# Reading a nanobody interface with the toxin RelE

The target is RelE, the toxin of a bacterial toxin-antitoxin system, or addiction module. The site considered here combines a helical surface with neighboring strands, mixing hydrophobic side chains with polar and charged ones.

Target sequence: MTLPKKEDYIFYQGEKFQVEFYFTKTGKMPAKEYLEKESLDVQVKLAALVKYIADYGRLYDITKFRKVDSRDNIFEFKPVNHRFFSFFYKGRKIIITNAYMKKSQKVSKGDLEKARNMKKAYADRIKGGIYYEKN

Starting nanobody sequence: ELQLVESGGGLVQAGGSLTVSCAASGRTSDIDKMGWSRQAPGKERELVAVIVLQSIYNYADTVKGRFTISRDNAKNTLYLQMNSLKPEDTAMYYCAAIAAAGGDYIYWGQGTQVTVSG

Structure prediction before any mutation:
Amino acid sequence: MTLPKKEDYIFYQGEKFQVEFYFTKTGKMPAKEYLEKESLDVQVKLAALVKYIADYGRLYDITKFRKVDSRDNIFEFKPVNHRFFSFFYKGRKIIITNAYMKKSQKVSKGDLEKARNMKKAYADRIKGGIYYEKN
Amino acid sequence: ELQLVESGGGLVQAGGSLTVSCAASGRTSDIDKMGWSRQAPGKERELVAVIVLQSIYNYADTVKGRFTISRDNAKNTLYLQMNSLKPEDTAMYYCAAIAAAGGDYIYWGQGTQVTVSG
Repeated sequence: MTLPKKEDYIFYQGEKFQVEFYFTKTGKMPAKEYLEKESLDVQVKLAALVKYIADYGRLYDITKFRKVDSRDNIFEFKPVNHRFFSFFYKGRKIIITNAYMKKSQKVSKGDLEKARNMKKAYADRIKGGIYYEKN
Repeated sequence: ELQLVESGGGLVQAGGSLTVSCAASGRTSDIDKMGWSRQAPGKERELVAVIVLQSIYNYADTVKGRFTISRDNAKNTLYLQMNSLKPEDTAMYYCAAIAAAGGDYIYWGQGTQVTVSG
């Protein structure tokens, strides 16, 4: 079994929330892999938003972070022209699912659907006790 | 005030390994990013490895596969494990941290010398 370790999927442990990258059954982390391909500038700008929300519990500036899907409560971090989808989960967690580069003012519906599917997979795997390592 | 102290430098044979450490003290809760840079005589300081928050790692192409950066958050200590060392890795190695206190200040340690012979 090759599930990621905490040092691989935890992006930031804040005062209010732990921010994690979602990982698939095979251990792939779509948002982390996307972020690793980006410049240090993009990485640092996302990190600042993540740290702020994780430490203070909220960020009201919708140019930086906002809800994009009320059906499944999907949110997006907005560093520069990149968009990182996420959701809040019980246990003071924020899970970052996937990302894309903004090409228009419209939200990418395909990438949003991927985020919805990852949220469902996360919740199902948590309920089944098969998401995190047992240690 | 945030203080960074490097240690673990020394003389090592080519092909050998060495770990350098950076102990952070003071206002460590403000640290967003930590990393290692190096400066060889007569050259500009170059970025070697960086951790962004807790799990995003960046390496210079010249050290990928040979160097590993890691962090012990309980000890506020940053490590650089250097394997398969080459003479061109000879440099003063500096720890750096970016903290949000009063703007994005870059804090530097005094450096630790790594010398690779042979």

Residues are numbered sequentially along each chain, not by an antibody scheme. All structures and binding effects described here are computed predictions, not laboratory measurements. Each candidate is made from the baseline, the best design so far, and compared with it.

## CDR1 and the target helix

Problem: What follows from K33A, which trims a CDR1 lysine to a methyl group?

Solution: The modelled interaction gets far stronger, and this candidate becomes the baseline. Lysine only grazes target L40 and V44. Alanine keeps a light touch on V44, and binder I98 now settles against that valine too. A long, charged side chain probably obstructs the approach to this hydrophobic patch.

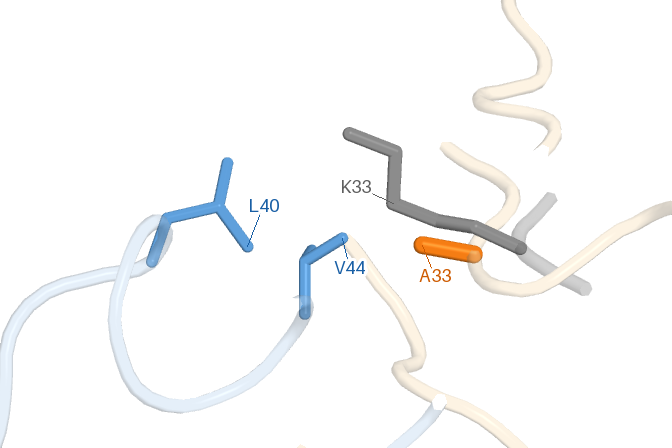
K33A beside target L40 and V44, with the old side chain in gray, the new one in orange and target residues in blue. Only one of the repeated predictions is pictured each time, with dashes for its possible hydrogen bonds; the text goes by what most predictions agree on, which may be fewer bonds.

## CDR2 and the hydrophobic pocket

Problem: How does I56Q fare, putting a polar amide in CDR2?

Solution: By the model, it is far less likely to bind, so the baseline stays. Isoleucine nestles among target F11, F21, K32, L35 and Q43. The candidate cannot be placed reliably, but a plausible reading is that an amide is poorly suited to such oily surroundings.

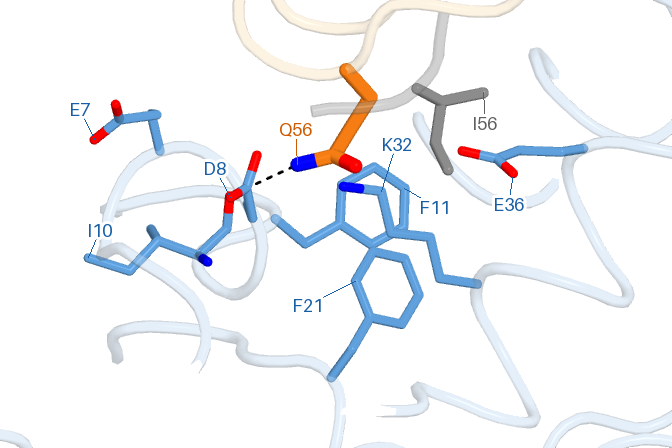
I56Q with nearby target residues, including I10, F11, F21 and K32.

Problem: And what of an aromatic ring there, I56Y?

Solution: This is also expected to hurt badly and is dropped. Again there is no dependable pose from which to read contacts. Target F11 and F21 might seem natural partners for a ring, but the space that fits isoleucine may be too tight for tyrosine.

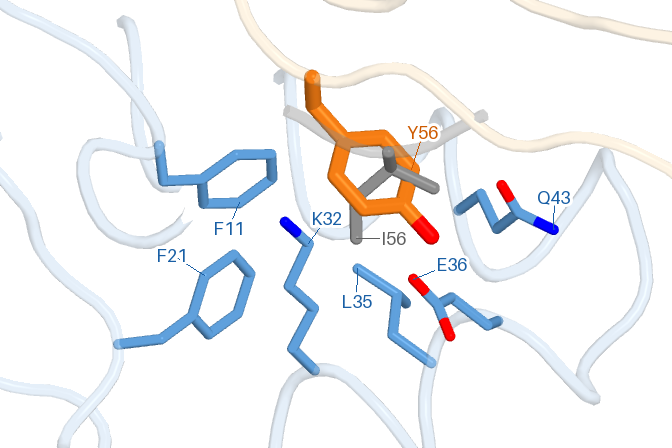
I56Y among target F11, F21, K32, L35, E36 and Q43.

## The CDR1 and CDR3 flanks

Problem: S29W + D104L makes both CDR1 and CDR3 more hydrophobic. Which way does the prediction move?

Solution: The pair is expected to help, and both mutations are carried forward. Binder position 29 hydrogen-bonds to target K51 through its backbone, before and after. D104 has no lasting contact, whereas leucine brushes target D41 and V44. Binder D32 now meets target A48 and binder A100 meets target V44, while binder D30 loses its backbone bond to K51. Better coverage of the helix may be the reason, but neither mutation can be credited alone.

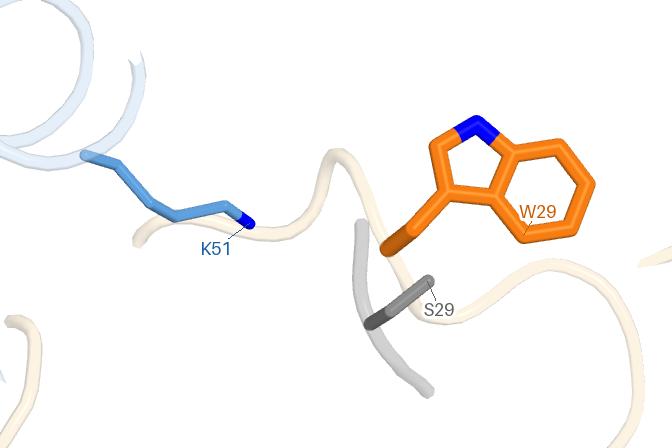
S29W beside target K51.

## CDR2 along the strand and helices

Problem: In CDR2, V52T + L53V adds a hydroxyl at one position and shortens the next. What is the effect?

Solution: Predicted binding is much weaker, and neither mutation is kept. In the baseline, V52 lies against target F11, Q43 and V44, and L53 against target F11, Y12, A47 and V50. The candidate's placement is uncertain, so added polarity, shorter reach or both could be responsible.

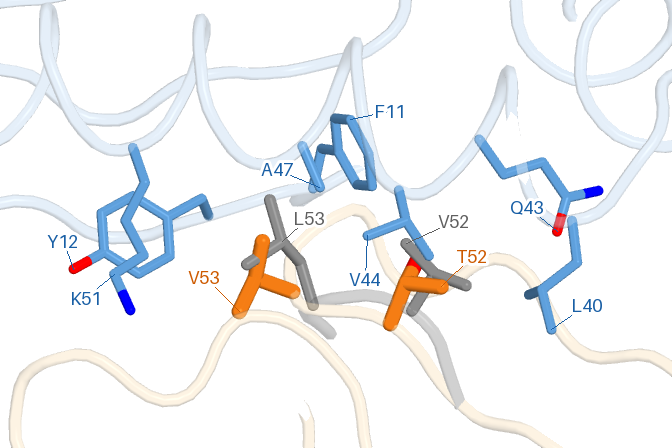
V52T + L53V laid onto the earlier design's pose, near target F11, Y12, Q43, V44 and A47.

Problem: Suppose that leucine grows instead, with L53Y?

Solution: The modelled interaction weakens sharply, so leucine stays. Tyrosine still touches target F11, Y12 and A47 and hydrogen-bonds to the A47 backbone, but loses target V50. Binder V52 leaves target Q43 and V44, and binder Q54 loses its backbone bond with target F11. Binder S55 and I56 gain contact with target F11 and E36, respectively. A new hydrogen bond evidently does not guarantee a better design.

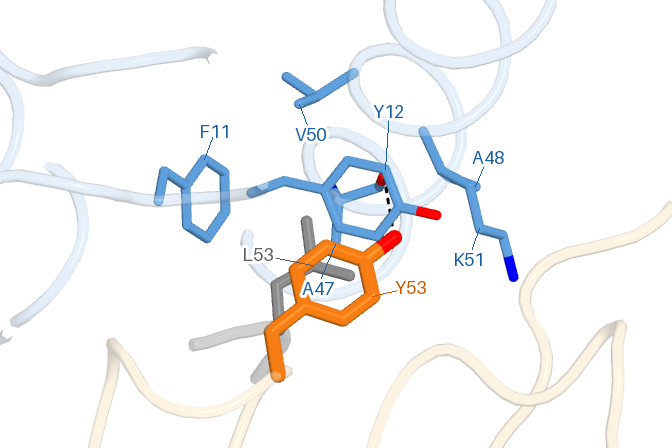
L53Y with target F11, Y12, A47, A48, V50 and K51.

Problem: What happens when Q54L + N58L turns two CDR2 amides into leucines?

Solution: The model finds this candidate far less likely to bind, and it is set aside. L54 keeps the backbone bond and side-chain contact with target F11, but loses target Y12 and glutamine's hydrogen bond to the Q13 backbone. L58 trades a hydrogen bond to target Q43 for contact with target L40. The lost polar bonds may matter, though this pair cannot tell us which mutation is costly.

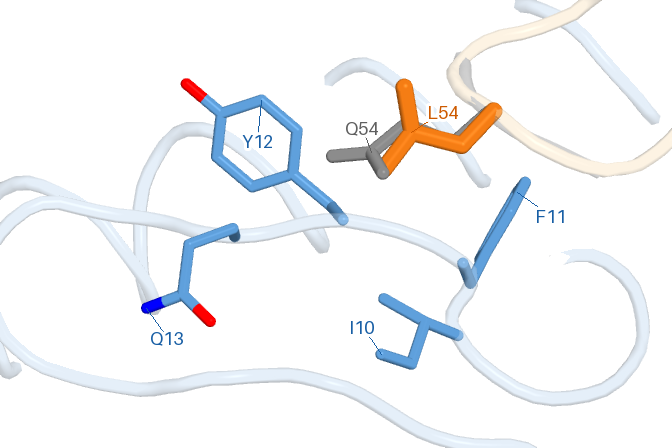
Q54L alongside target I10, F11, Y12 and Q13.

Problem: S55V replaces a small polar CDR2 residue with a branched hydrophobic one. Does it help or hurt?

Solution: It is expected to hurt, leaving the baseline unchanged. Serine hydrogen-bonds to the backbone of target I10, and its own backbone bonds to target K32. Valine exchanges these for packing against target D8, I10, F11, F21 and K32. Meanwhile, binder V52, L53 and Q54 lose target F11, V50 and Y12, respectively. Serine's bonds probably help seat the loop.

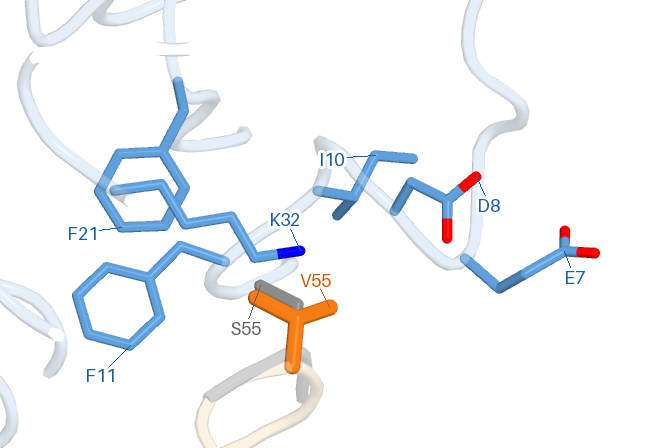
S55V surrounded by target E7, D8, I10, F11, F21 and K32.

Problem: How does the end of CDR2 respond to a positive charge, N58K?

Solution: The modelled interaction gets weaker, and asparagine is retained. Lysine bonds to the backbone of target E38 instead of to target Q43. Both replacements at binder position 58 give up the Q43 bond, which suggests that this amide pairing is useful.

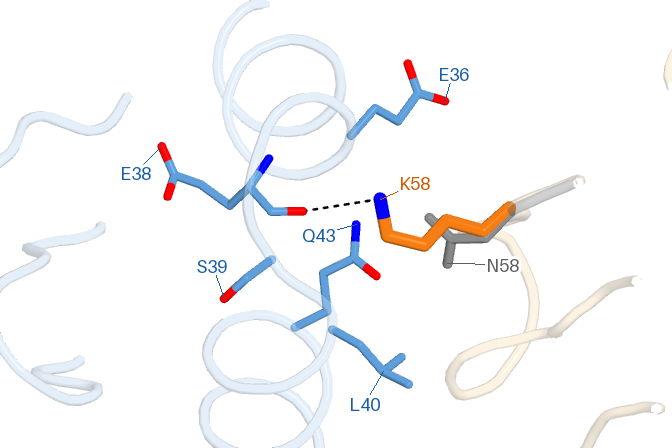
N58K near target E36, E38, S39, L40 and Q43.

## The helical face and its aromatic neighbors

Problem: I98L moves a side-chain branch in CDR3. What do you expect?

Solution: Predicted binding is about the same, and the baseline keeps isoleucine. Contact shifts from target V44 to target L40, apparently an even trade within one hydrophobic patch.

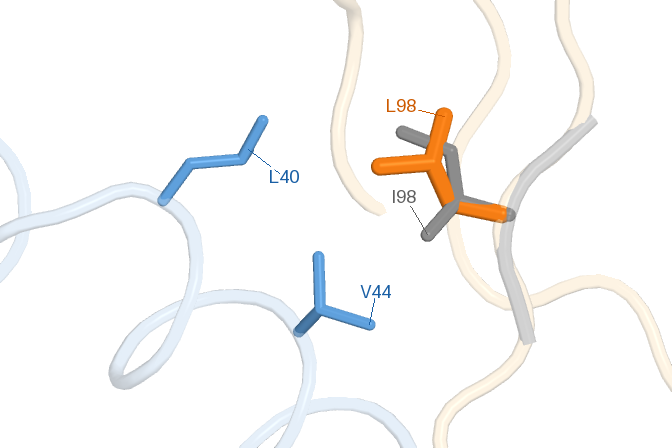
I98L facing target L40 and V44.

Problem: Back in CDR1, what does A33Y do?

Solution: It makes binding far less likely, by the model, and is not kept. Tyrosine presses against target L40 and V44, where alanine only skims V44. However, binder D32 loses target A48, and binder V52 loses target F11 and V44. As with lysine, bulk here seems to keep neighboring residues from settling.

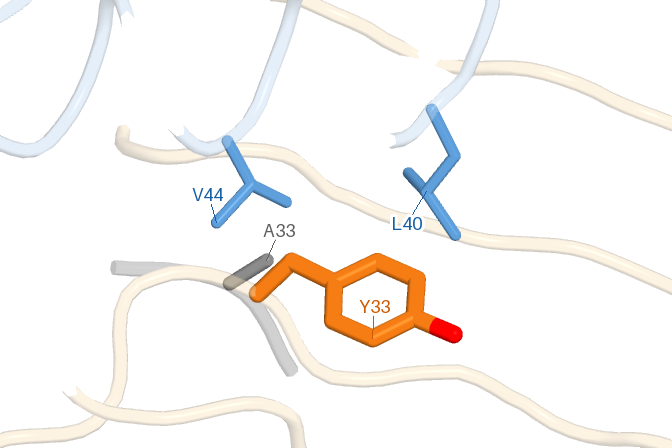
A33Y next to target L40 and V44.

Problem: Where does I56W, with a two-ring side chain in CDR2, stand against the baseline?

Solution: Its modelled interaction is far weaker, so isoleucine remains. Tryptophan keeps target F11, K32, L35 and Q43 and adds E36, but misses F21. Binder V52 also comes away from target F11, Q43 and V44. Together with glutamine and tyrosine, this suggests a pocket that needs a compact shape as well as hydrophobicity.

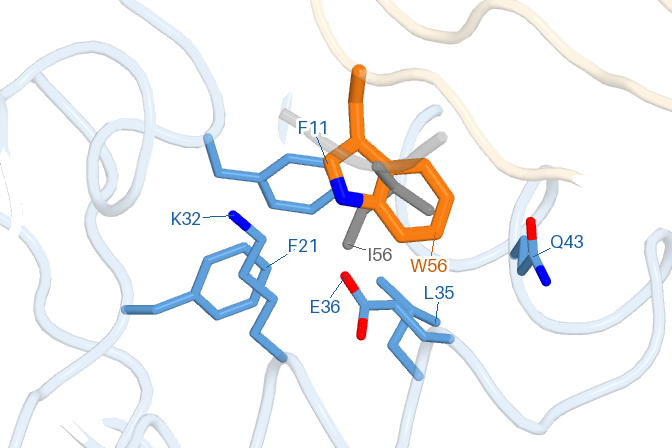
I56W among target F11, F21, K32, L35, E36 and Q43.

Problem: D32V swaps a CDR1 carboxylate for a small hydrocarbon. What is the result?

Solution: The model rates this candidate more likely to bind, and it becomes the baseline. Aspartate forms a salt bridge with target K51 in the starting design, but by now only rests on target A48. Valine lies against target A47 and K51, plausibly suiting the alanine methyl and the lysine's carbon chain. Binder A100 moves from target V44 to A48, and binder L104 gains target K45. Binder I31 loses a backbone bond to target K51, and binder V52 loses target F11.

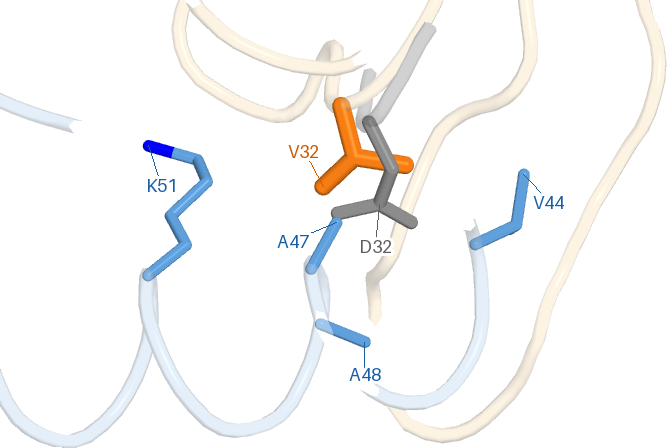
D32V with target V44, A47, A48 and K51.

Problem: What does the CDR2 mutation Q54L do on its own?

Solution: The prediction hardly moves, and glutamine stays. Leucine preserves the backbone bond with target F11 and contact with F11 and Y12, losing only the bond to the target Q13 backbone. That bond therefore looks dispensable. The cost of Q54L + N58L more likely comes from N58L or the combination, although the baselines differ.

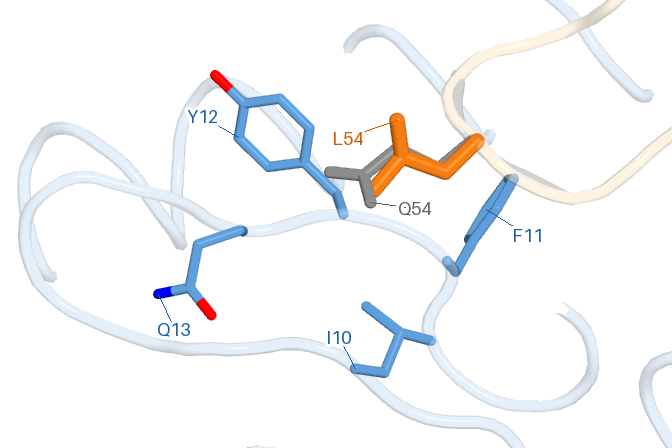
Q54L beside target I10, F11, Y12 and Q13.

Problem: How does L53F, a plain aromatic ring in CDR2, compare with leucine?

Solution: It is about as likely to bind, by the model, and is not adopted. Phenylalanine keeps target F11, Y12 and A47 and exchanges target V50 for K51. Its neighbors gain and lose the same contacts as with L53Y, including the loss of binder Q54's backbone bond, so those shifts do not explain the different outcomes. Tyrosine's hydroxyl may be hard to accommodate, though the baseline has also changed.

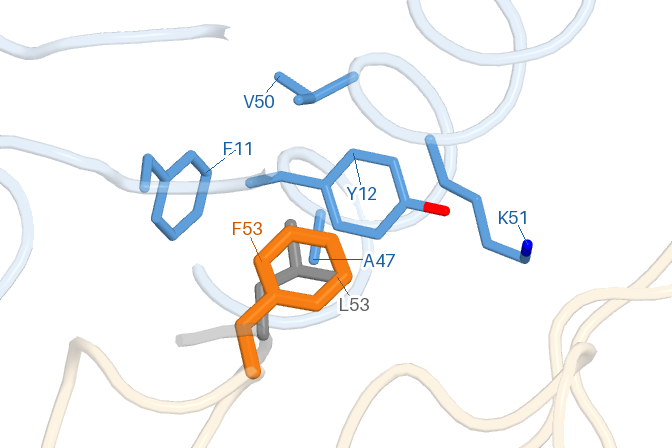
L53F with target F11, Y12, A47, V50 and K51.

## The whole interface

The best design is S29W + D32V + K33A + D104L. By the model, it is far more likely to bind than the start, and its interface is predicted with confidence.

Final sequence: ELQLVESGGGLVQAGGSLTVSCAASGRTWDIVAMGWSRQAPGKERELVAVIVLQSIYNYADTVKGRFTISRDNAKNTLYLQMNSLKPEDTAMYYCAAIAAAGGLYIYWGQGTQVTVSG

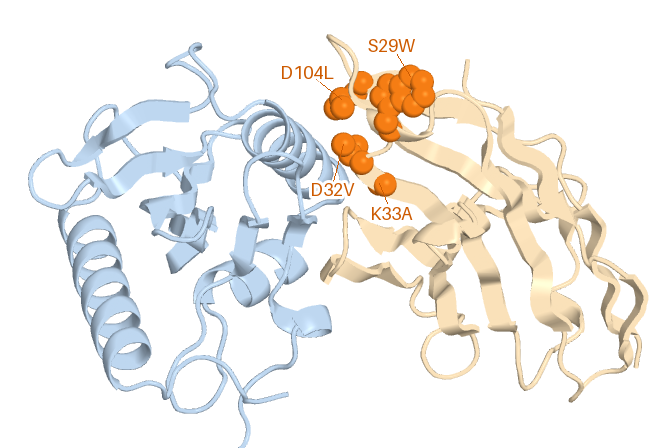
The final complex, with the target in pale blue, the binder in pale orange and side chains that differ from the start as orange spheres.

What does RelE want from a binder? The predictions favor an interface carried by CDR2, with compact, hydrophobic I56 against target F11, F21 and L35, V52 on the helix, and leucine or phenylalanine at 53. Around that core, they favor small, polar S55 and N58, bonded to target I10 and Q43. Binder position 54 pairs its backbone with target F11 and accepts glutamine or leucine.

Along the target helix from L40 to K51, the predictions favor modest nonpolar binder side chains: alanine at 33, valine at 32, and isoleucine or leucine at 98. W29 and L104 are supported only as a pair. The predictions argue against bulk at 33, glutamine or large rings at 56, tyrosine at 53, and trading the hydrogen bonds at 55 and 58 for other contacts.